Side-chain substitutions in a nanobody against a DUF1980 protein

A protein surface made mostly of β-strands poses a double chemical problem: its exposed backbone groups need hydrogen-bond partners, while the side chains around them need neighbors of suitable shape and polarity. The site studied here, on a DUF1980 domain-containing protein from Oscillospiraceae, mixed tyrosines and glycines with polar and acidic residues. Every structure and binding outcome described here was computed, and none was measured.

Target sequence: MRKTAILAAGLLLLTGCGETQDQEVHYIKTSVMYNTLTDMYQNPDDYLGKIYHMTGTLYPSTDQNGQTFYSVYVEGADGHGIGLELDYSSFEGLADYDTITVEGKLEKETGNVNGTHSEYLILRVSSLEKRESK

Starting nanobody: QVQLVESGGGLVQAGGSLRLSCAASGITISSYNMGWYRQAPGKERELVAGIYSTDGSTYYADSVKGRFTISRDNAKNTVYLQMNSLKPEDTAVYYCAAEMRRLGLDVYWGQGTQVTVSS

Backbone model:
Amino acid sequence: MRKTAILAAGLLLLTGCGETQDQEVHYIKTSVMYNTLTDMYQNPDDYLGKIYHMTGTLYPSTDQNGQTFYSVYVEGADGHGIGLELDYSSFEGLADYDTITVEGKLEKETGNVNGTHSEYLILRVSSLEKRESK
Amino acid sequence: QVQLVESGGGLVQAGGSLRLSCAASGITISSYNMGWYRQAPGKERELVAGIYSTDGSTYYADSVKGRFTISRDNAKNTVYLQMNSLKPEDTAVYYCAAEMRRLGLDVYWGQGTQVTVSS
Repeated sequence: MRKTAILAAGLLLLTGCGETQDQEVHYIKTSVMYNTLTDMYQNPDDYLGKIYHMTGTLYPSTDQNGQTFYSVYVEGADGHGIGLELDYSSFEGLADYDTITVEGKLEKETGNVNGTHSEYLILRVSSLEKRESK
Repeated sequence: QVQLVESGGGLVQAGGSLRLSCAASGITISSYNMGWYRQAPGKERELVAGIYSTDGSTYYADSVKGRFTISRDNAKNTVYLQMNSLKPEDTAVYYCAAEMRRLGLDVYWGQGTQVTVSS
């Protein structure tokens, strides 16, 4: 949003960094995450452009070009899991399958894989936190 | 619709061999990244071996490298894990998984097959 011109020109901090967030954050409870992501993929227009906060598993996968991508991942009861791809600056310091909390904006991405155009959903991550495990 | 059915697990003496099979229906395995995972009691599920849809190249965890071999038979729509020189540490439930990205990441899991390696 270009209205963050205050963010670009201003220095005054929300929590110390000069960033200001005025867009509603939609929290996805872990107990409903699988069903929510399922609905998101069936009805993407209801979700696009909104900011989501969720906790899941950092899941590594490989695209059709052989490039690694990461998702926040959740399993259902039926032997099916689903993931939402993460666009984030760096995953250094994280291990595959760590429990993570992410916050970001849902967008549609277009890729070109071997001459084939495909669309997929991606979360433009503004914060990522590793959750402590025991 | 999508089903992955593992077989070939069982009880085997240390140093022995087993061959696991994963028969797939509802998908064409050559279009998916296929993998074998294992989970021992009280431990996290871990990727053991994979075969990539793009070029058929393979991945192995360091703990099994040189002892395990993943392969696929596309005509039978079946993925295999040949496990040689088995150790008690290989005792786990072994799961077959198929993954692909469409609009989002989809991963399909089998029910698992128990492998028990006695010393």

Residues are numbered sequentially along each chain, without an antibody numbering scheme. In the starting model, the binder's CDR3 loop paired with the target's backbone, CDR1 and CDR2 lay near target T62 and Q64, and framework residues added further contacts. Each variant was built on and compared with the reference, meaning the best design so far.

1. Changing G to Q at position 104 and V to I at position 107, both in CDR3, sent computed binding sharply down. Q104 packed against target Y41, which glycine had only grazed, and I107 kept valine's contacts. Binder R102 gained a salt bridge to target E85, but binder L103 lost its packing on target Y41, Y120 and L121. This variant could not separate the effects of the two substitutions.

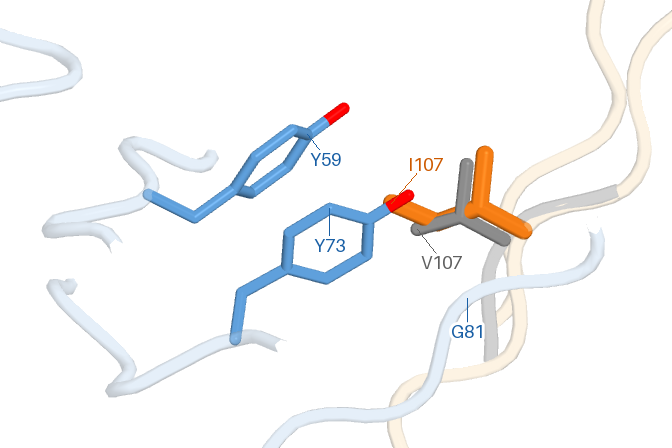
V to I at position 107 near target Y59, Y73 and G81, with the old side chain gray, the new one orange and target residues blue. The close-ups each come from a single predicted structure, whose polar contacts are dashed; a bond that most other predictions lack is treated as absent in the text.

2. L to H at position 105 in CDR3 was predicted to impair binding severely. Histidine still packed against target Y59 and G83 and added hydrogen bonds to target S61 and S71. However, the backbone hydrogen bond to G83 disappeared, as did some of binder L103's packing. The new polar contacts apparently did not make up for disturbing the backbone pairing.

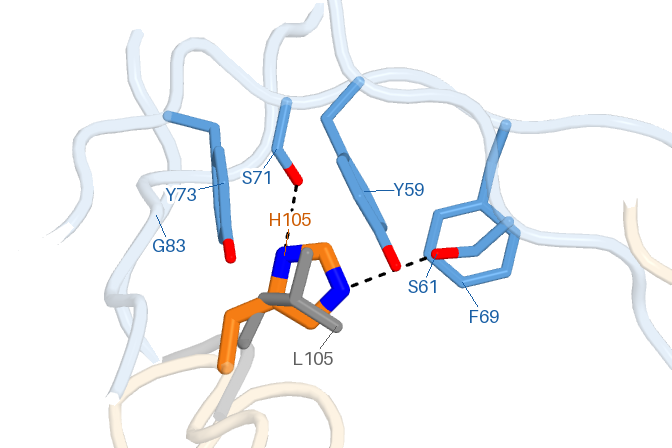
L to H at position 105, with target Y59, S61, S71 and G83.

3. A variant with N to R at position 33 in CDR1, L to T at position 105 and D to S at position 106 scored far below the reference. No reliable binding pose emerged. The original residues had contacted target T62, Y59 and G83, and H80, respectively, so three parts of the interface were altered at once.

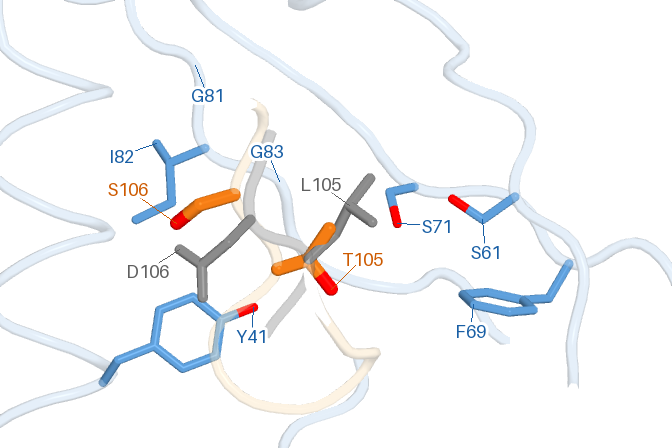
L to T at position 105 and D to S at position 106, near target G81, I82 and G83.

4. E to I at position 99 in CDR3 was predicted to destabilize the complex greatly, leaving its arrangement uncertain. Glutamate had hydrogen-bonded to target Y59 and S61. Isoleucine's hydrocarbon side chain cannot do so, which probably explains the loss.

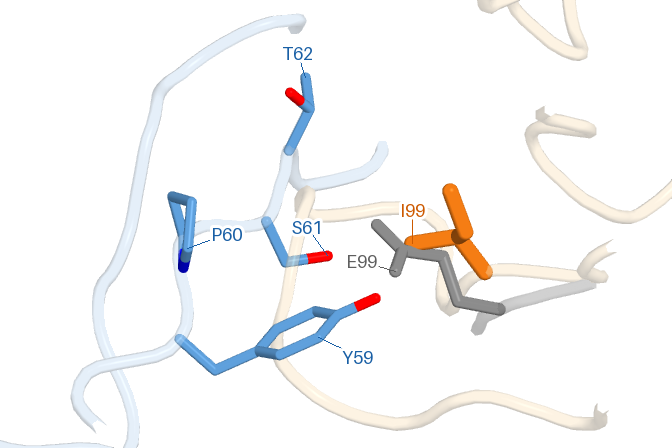
E to I at position 99, laid onto the reference pose beside target Y59 and S61.

5. With V to T at position 107, computed binding fell steeply and the nanobody could not be placed with confidence. Valine had rested against target Y59 and Y73 while its backbone bonded to target G81. Threonine has nearly the same shape but replaces a methyl with a hydroxyl, suggesting that this aromatic patch favors a nonpolar partner.

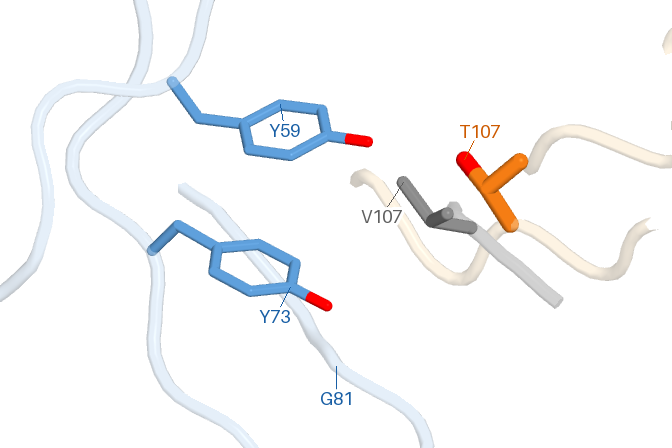
V to T at position 107, with target Y59, Y73 and G81.

6. Combining T to N at position 54 and Y to F at position 59, both in CDR2, with R to V at position 102 in CDR3 was predicted to improve binding. N54 packed against target N114, whereas threonine had lain against target Q64. Binder F59 met target T62, where tyrosine had made no consistent contact, and position 102 remained only loosely engaged. The new CDR2 contacts may have outweighed a lost hydrogen bond at binder Y37 and reduced packing at binder L103, though no substitution could be credited alone. All three entered the reference.

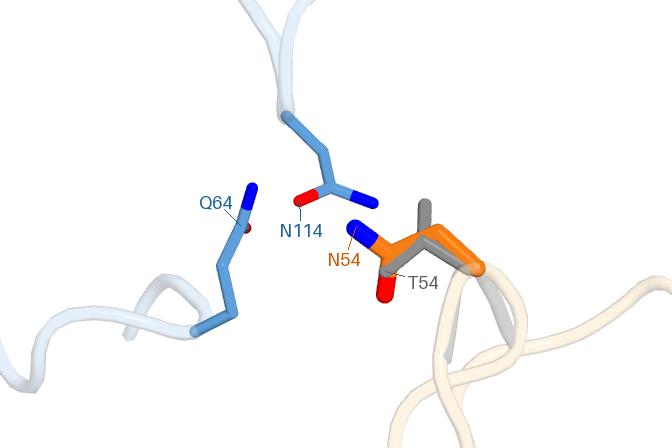
T to N at position 54 near target Q64 and N114, with the old binder laid onto the new pose.

7. N to D at position 54, R to E at position 101 and V to I at position 102 together gave what was expected to be a much weaker binder, with no dependable pose. Binder R101, in CDR3, had packed on target F69 and formed a salt bridge with target E85. Reversing its charge plausibly introduced repulsion, although the other substitutions may have contributed.

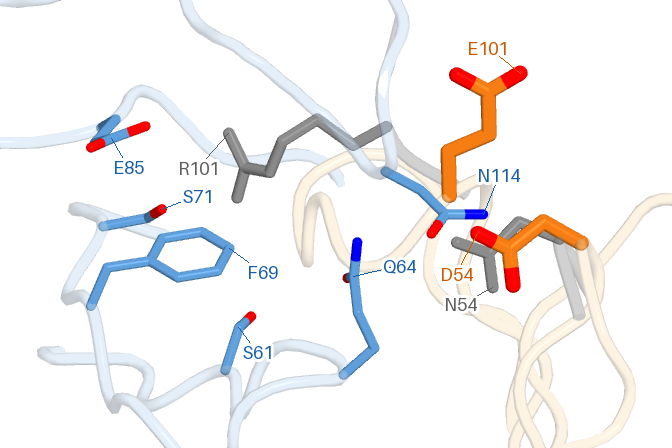
R to E at position 101 and N to D at position 54, laid onto the reference pose near target F69, E85 and N114.

8. L to Y at position 105 scored far below the reference and yielded no trustworthy model of the complex. Leucine had fitted against target Y59 and G83. A larger, rigid ring may not fit there while the backbone stays paired with G83.

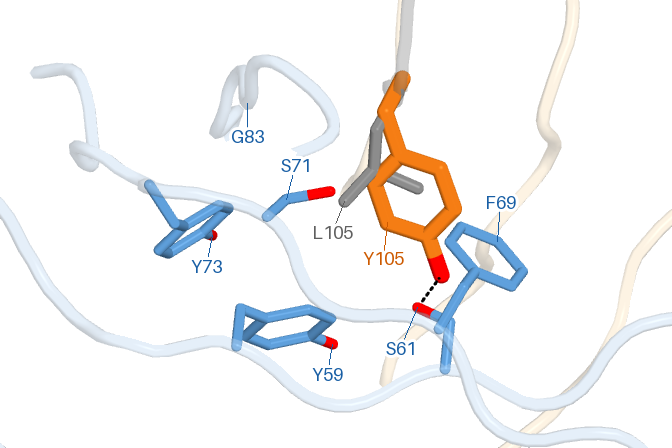
L to Y at position 105, with target Y59, F69, Y73 and G83.

9. R to L at position 101 was predicted to impair binding heavily, and the pose again became uncertain. Leucine could in principle pack against target F69, but it cannot form a salt bridge with target E85. Together with variant 7, this suggested that arginine's positive charge and reach both mattered.

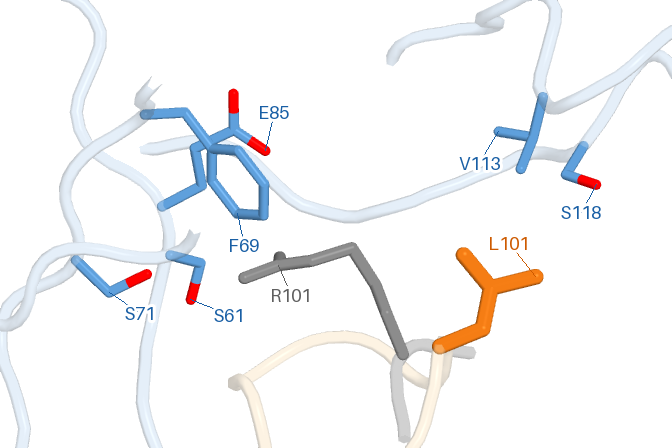
R to L at position 101, laid onto the reference pose near target F69 and E85.

10. Computed binding dropped a long way with F to R at position 59 and L to S at position 105, and no convincing pose was found. The pair removed the ring lying against target T62 and the hydrophobic side chain against target Y59 and G83. Either loss could have been responsible.

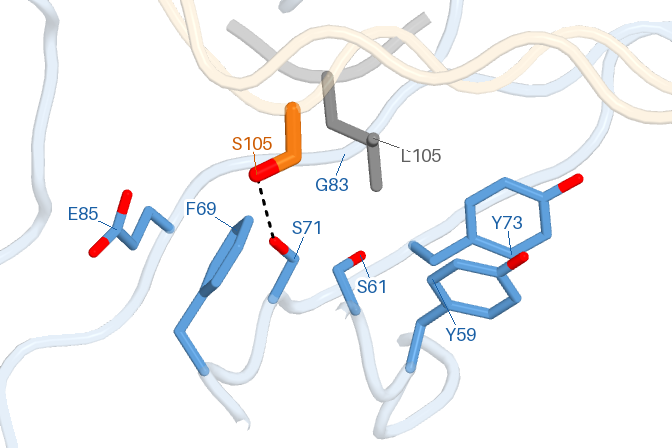
L to S at position 105, with target Y59, S61, S71 and G83.

11. V to I at position 107, this time alone, was predicted to destabilize the complex substantially. Isoleucine kept the contacts with target Y59, Y73 and G81. Binder E99 lost its hydrogen bond to target Y59, while binder R45, N54 and W109 gained contacts. These changes do not readily explain so large a drop, but the extra carbon may have crowded a snug site.

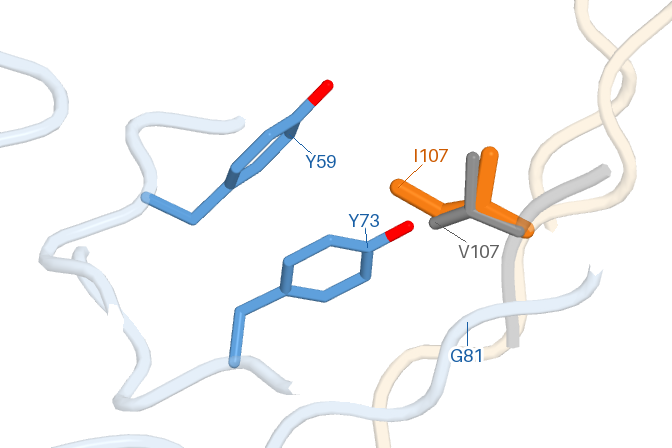
V to I at position 107, beside target Y59, Y73 and G81.

12. L to P at position 103 in CDR3 raised computed binding. Proline preserved the packing on target Y41 and the backbone hydrogen bond with target L121. Elsewhere, binder R45, S53 and V102 gained contacts with target Y97, N114 and V113, respectively. Proline restricts backbone rotation and may have held the loop in a favorable shape. This variant became the reference.

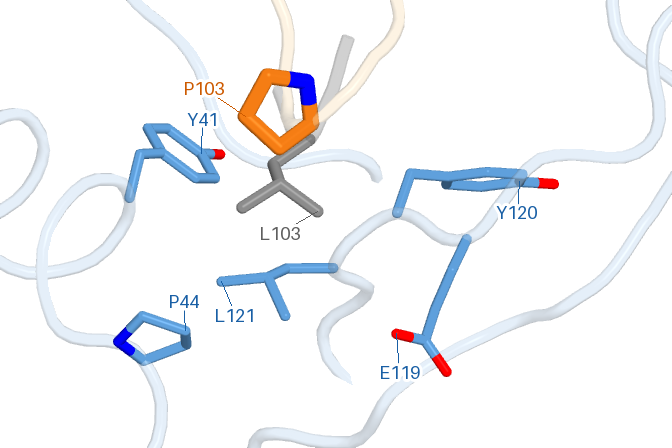
L to P at position 103, with target Y41, Y120 and L121.

13. S to G at position 57 in CDR2, F to P at position 59 and P to A at position 103 produced a variant that scored below the reference. Alanine kept proline's contacts, but the binder lost a light touch on target Q64 at position 57 and packing on target T62 and G66 at position 59. Other contacts were reshuffled, including the loss of those with target Y97. Reduced CDR2 packing or a looser CDR3 could each have contributed.

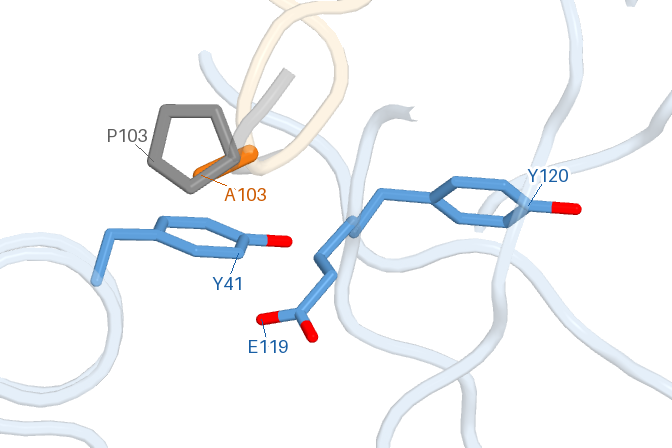
P to A at position 103, with target Y41, E119 and Y120.

14. N to D at position 33 with N to S at position 54 was expected to make a far weaker binder. In the reference, both asparagines hydrogen-bonded to target N114, and N54 also reached target T116. Neither replacement held a lasting contact. The pose shifted, and binder S53 and W109 lost their bonds to target N114 and G79, respectively.

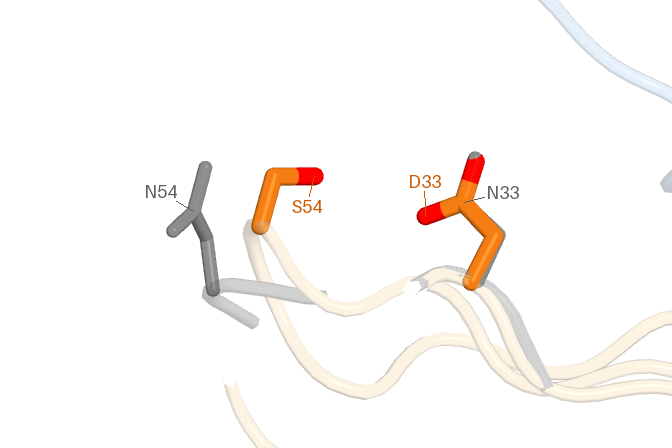
N to S at position 54 and N to D at position 33, with the old binder laid onto the new pose and no target residue close enough to draw.

15. N to D at position 33 with D to T at position 106 in CDR3 scored above the reference and replaced it. D33 kept the hydrogen bond to target N114, which pointed to S54 as the likelier problem in variant 14. T106 gave up aspartate's contacts with target H80 and only brushed target G81 and I82. The backbones of binder V2 and W109 now bonded to H80, while W109 left target G79. This rearrangement may have helped, but neither substitution was tested alone.

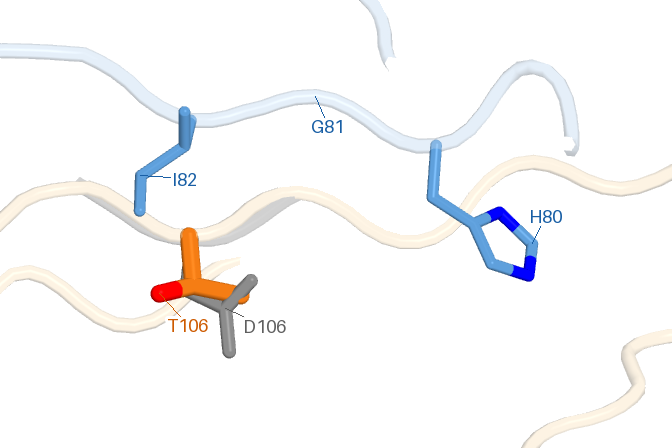
D to T at position 106, with target H80, G81 and I82.

16. D to S at position 33, V to P at position 102 and P to L at position 103 were predicted to impair binding greatly, with no credible pose. The replaced residues had bonded to target N114, packed on target V113 and S118, and engaged target Y41 and L121, respectively. Moving the proline may have distorted CDR3, but its effect could not be separated from the change at position 33.

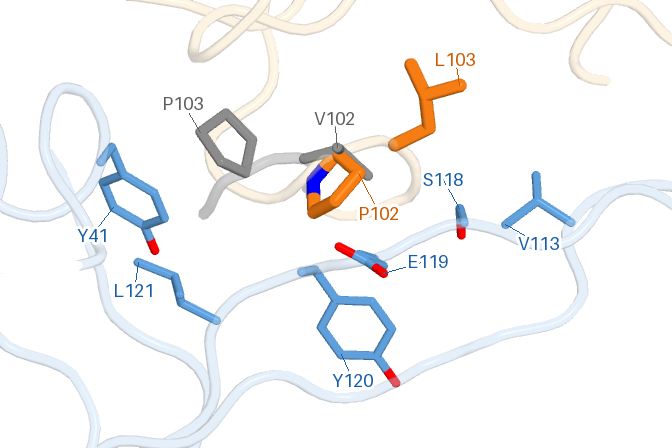
V to P at position 102 and P to L at position 103, with target Y41, V113, S118 and L121.

Variant 15 was the best design overall, scoring far above the start with a confidently predicted interface. It carried D33, N54, F59, V102, P103 and T106.

Final nanobody: QVQLVESGGGLVQAGGSLRLSCAASGITISSYDMGWYRQAPGKERELVAGIYSNDGSTFYADSVKGRFTISRDNAKNTVYLQMNSLKPEDTAVYYCAAEMRVPGLTVYWGQGTQVTVSS

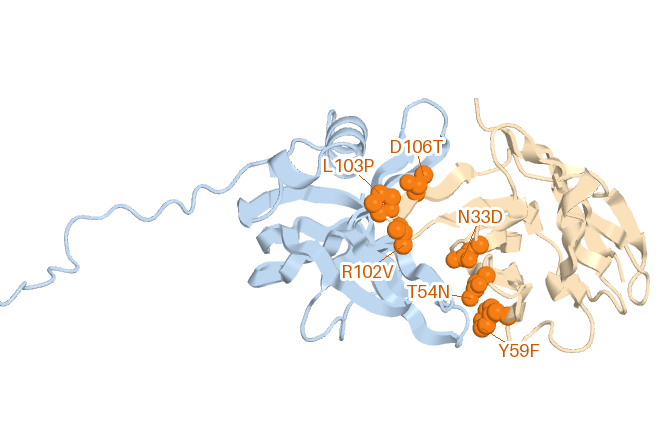
The final complex, with the target pale blue, the binder pale orange and side chains that differ from the start as orange spheres.

The predictions favored a CDR3 whose backbone paired with target L121, G83 and G81 through binder positions 103, 105 and 107. Proline suited position 103, against target Y41. Position 105 favored leucine and position 107 valine, both nonpolar and packed against target Y59. Binder E99 supplied hydrogen bonds to target Y59 and S61, and binder R101 a long, positive side chain for target E85.

Around this core, the models favored hydrogen-bonding residues at binder positions 33, 53 and 54 facing target N114, an aromatic ring at position 59 against target T62, and valine at position 102 against target V113. Support for these choices was less direct, since none was tested alone. The predictions argued most clearly against hydrophobic replacements at positions 99 and 101, and against polar or larger side chains at positions 105 and 107, even those that kept the old contacts or added hydrogen bonds.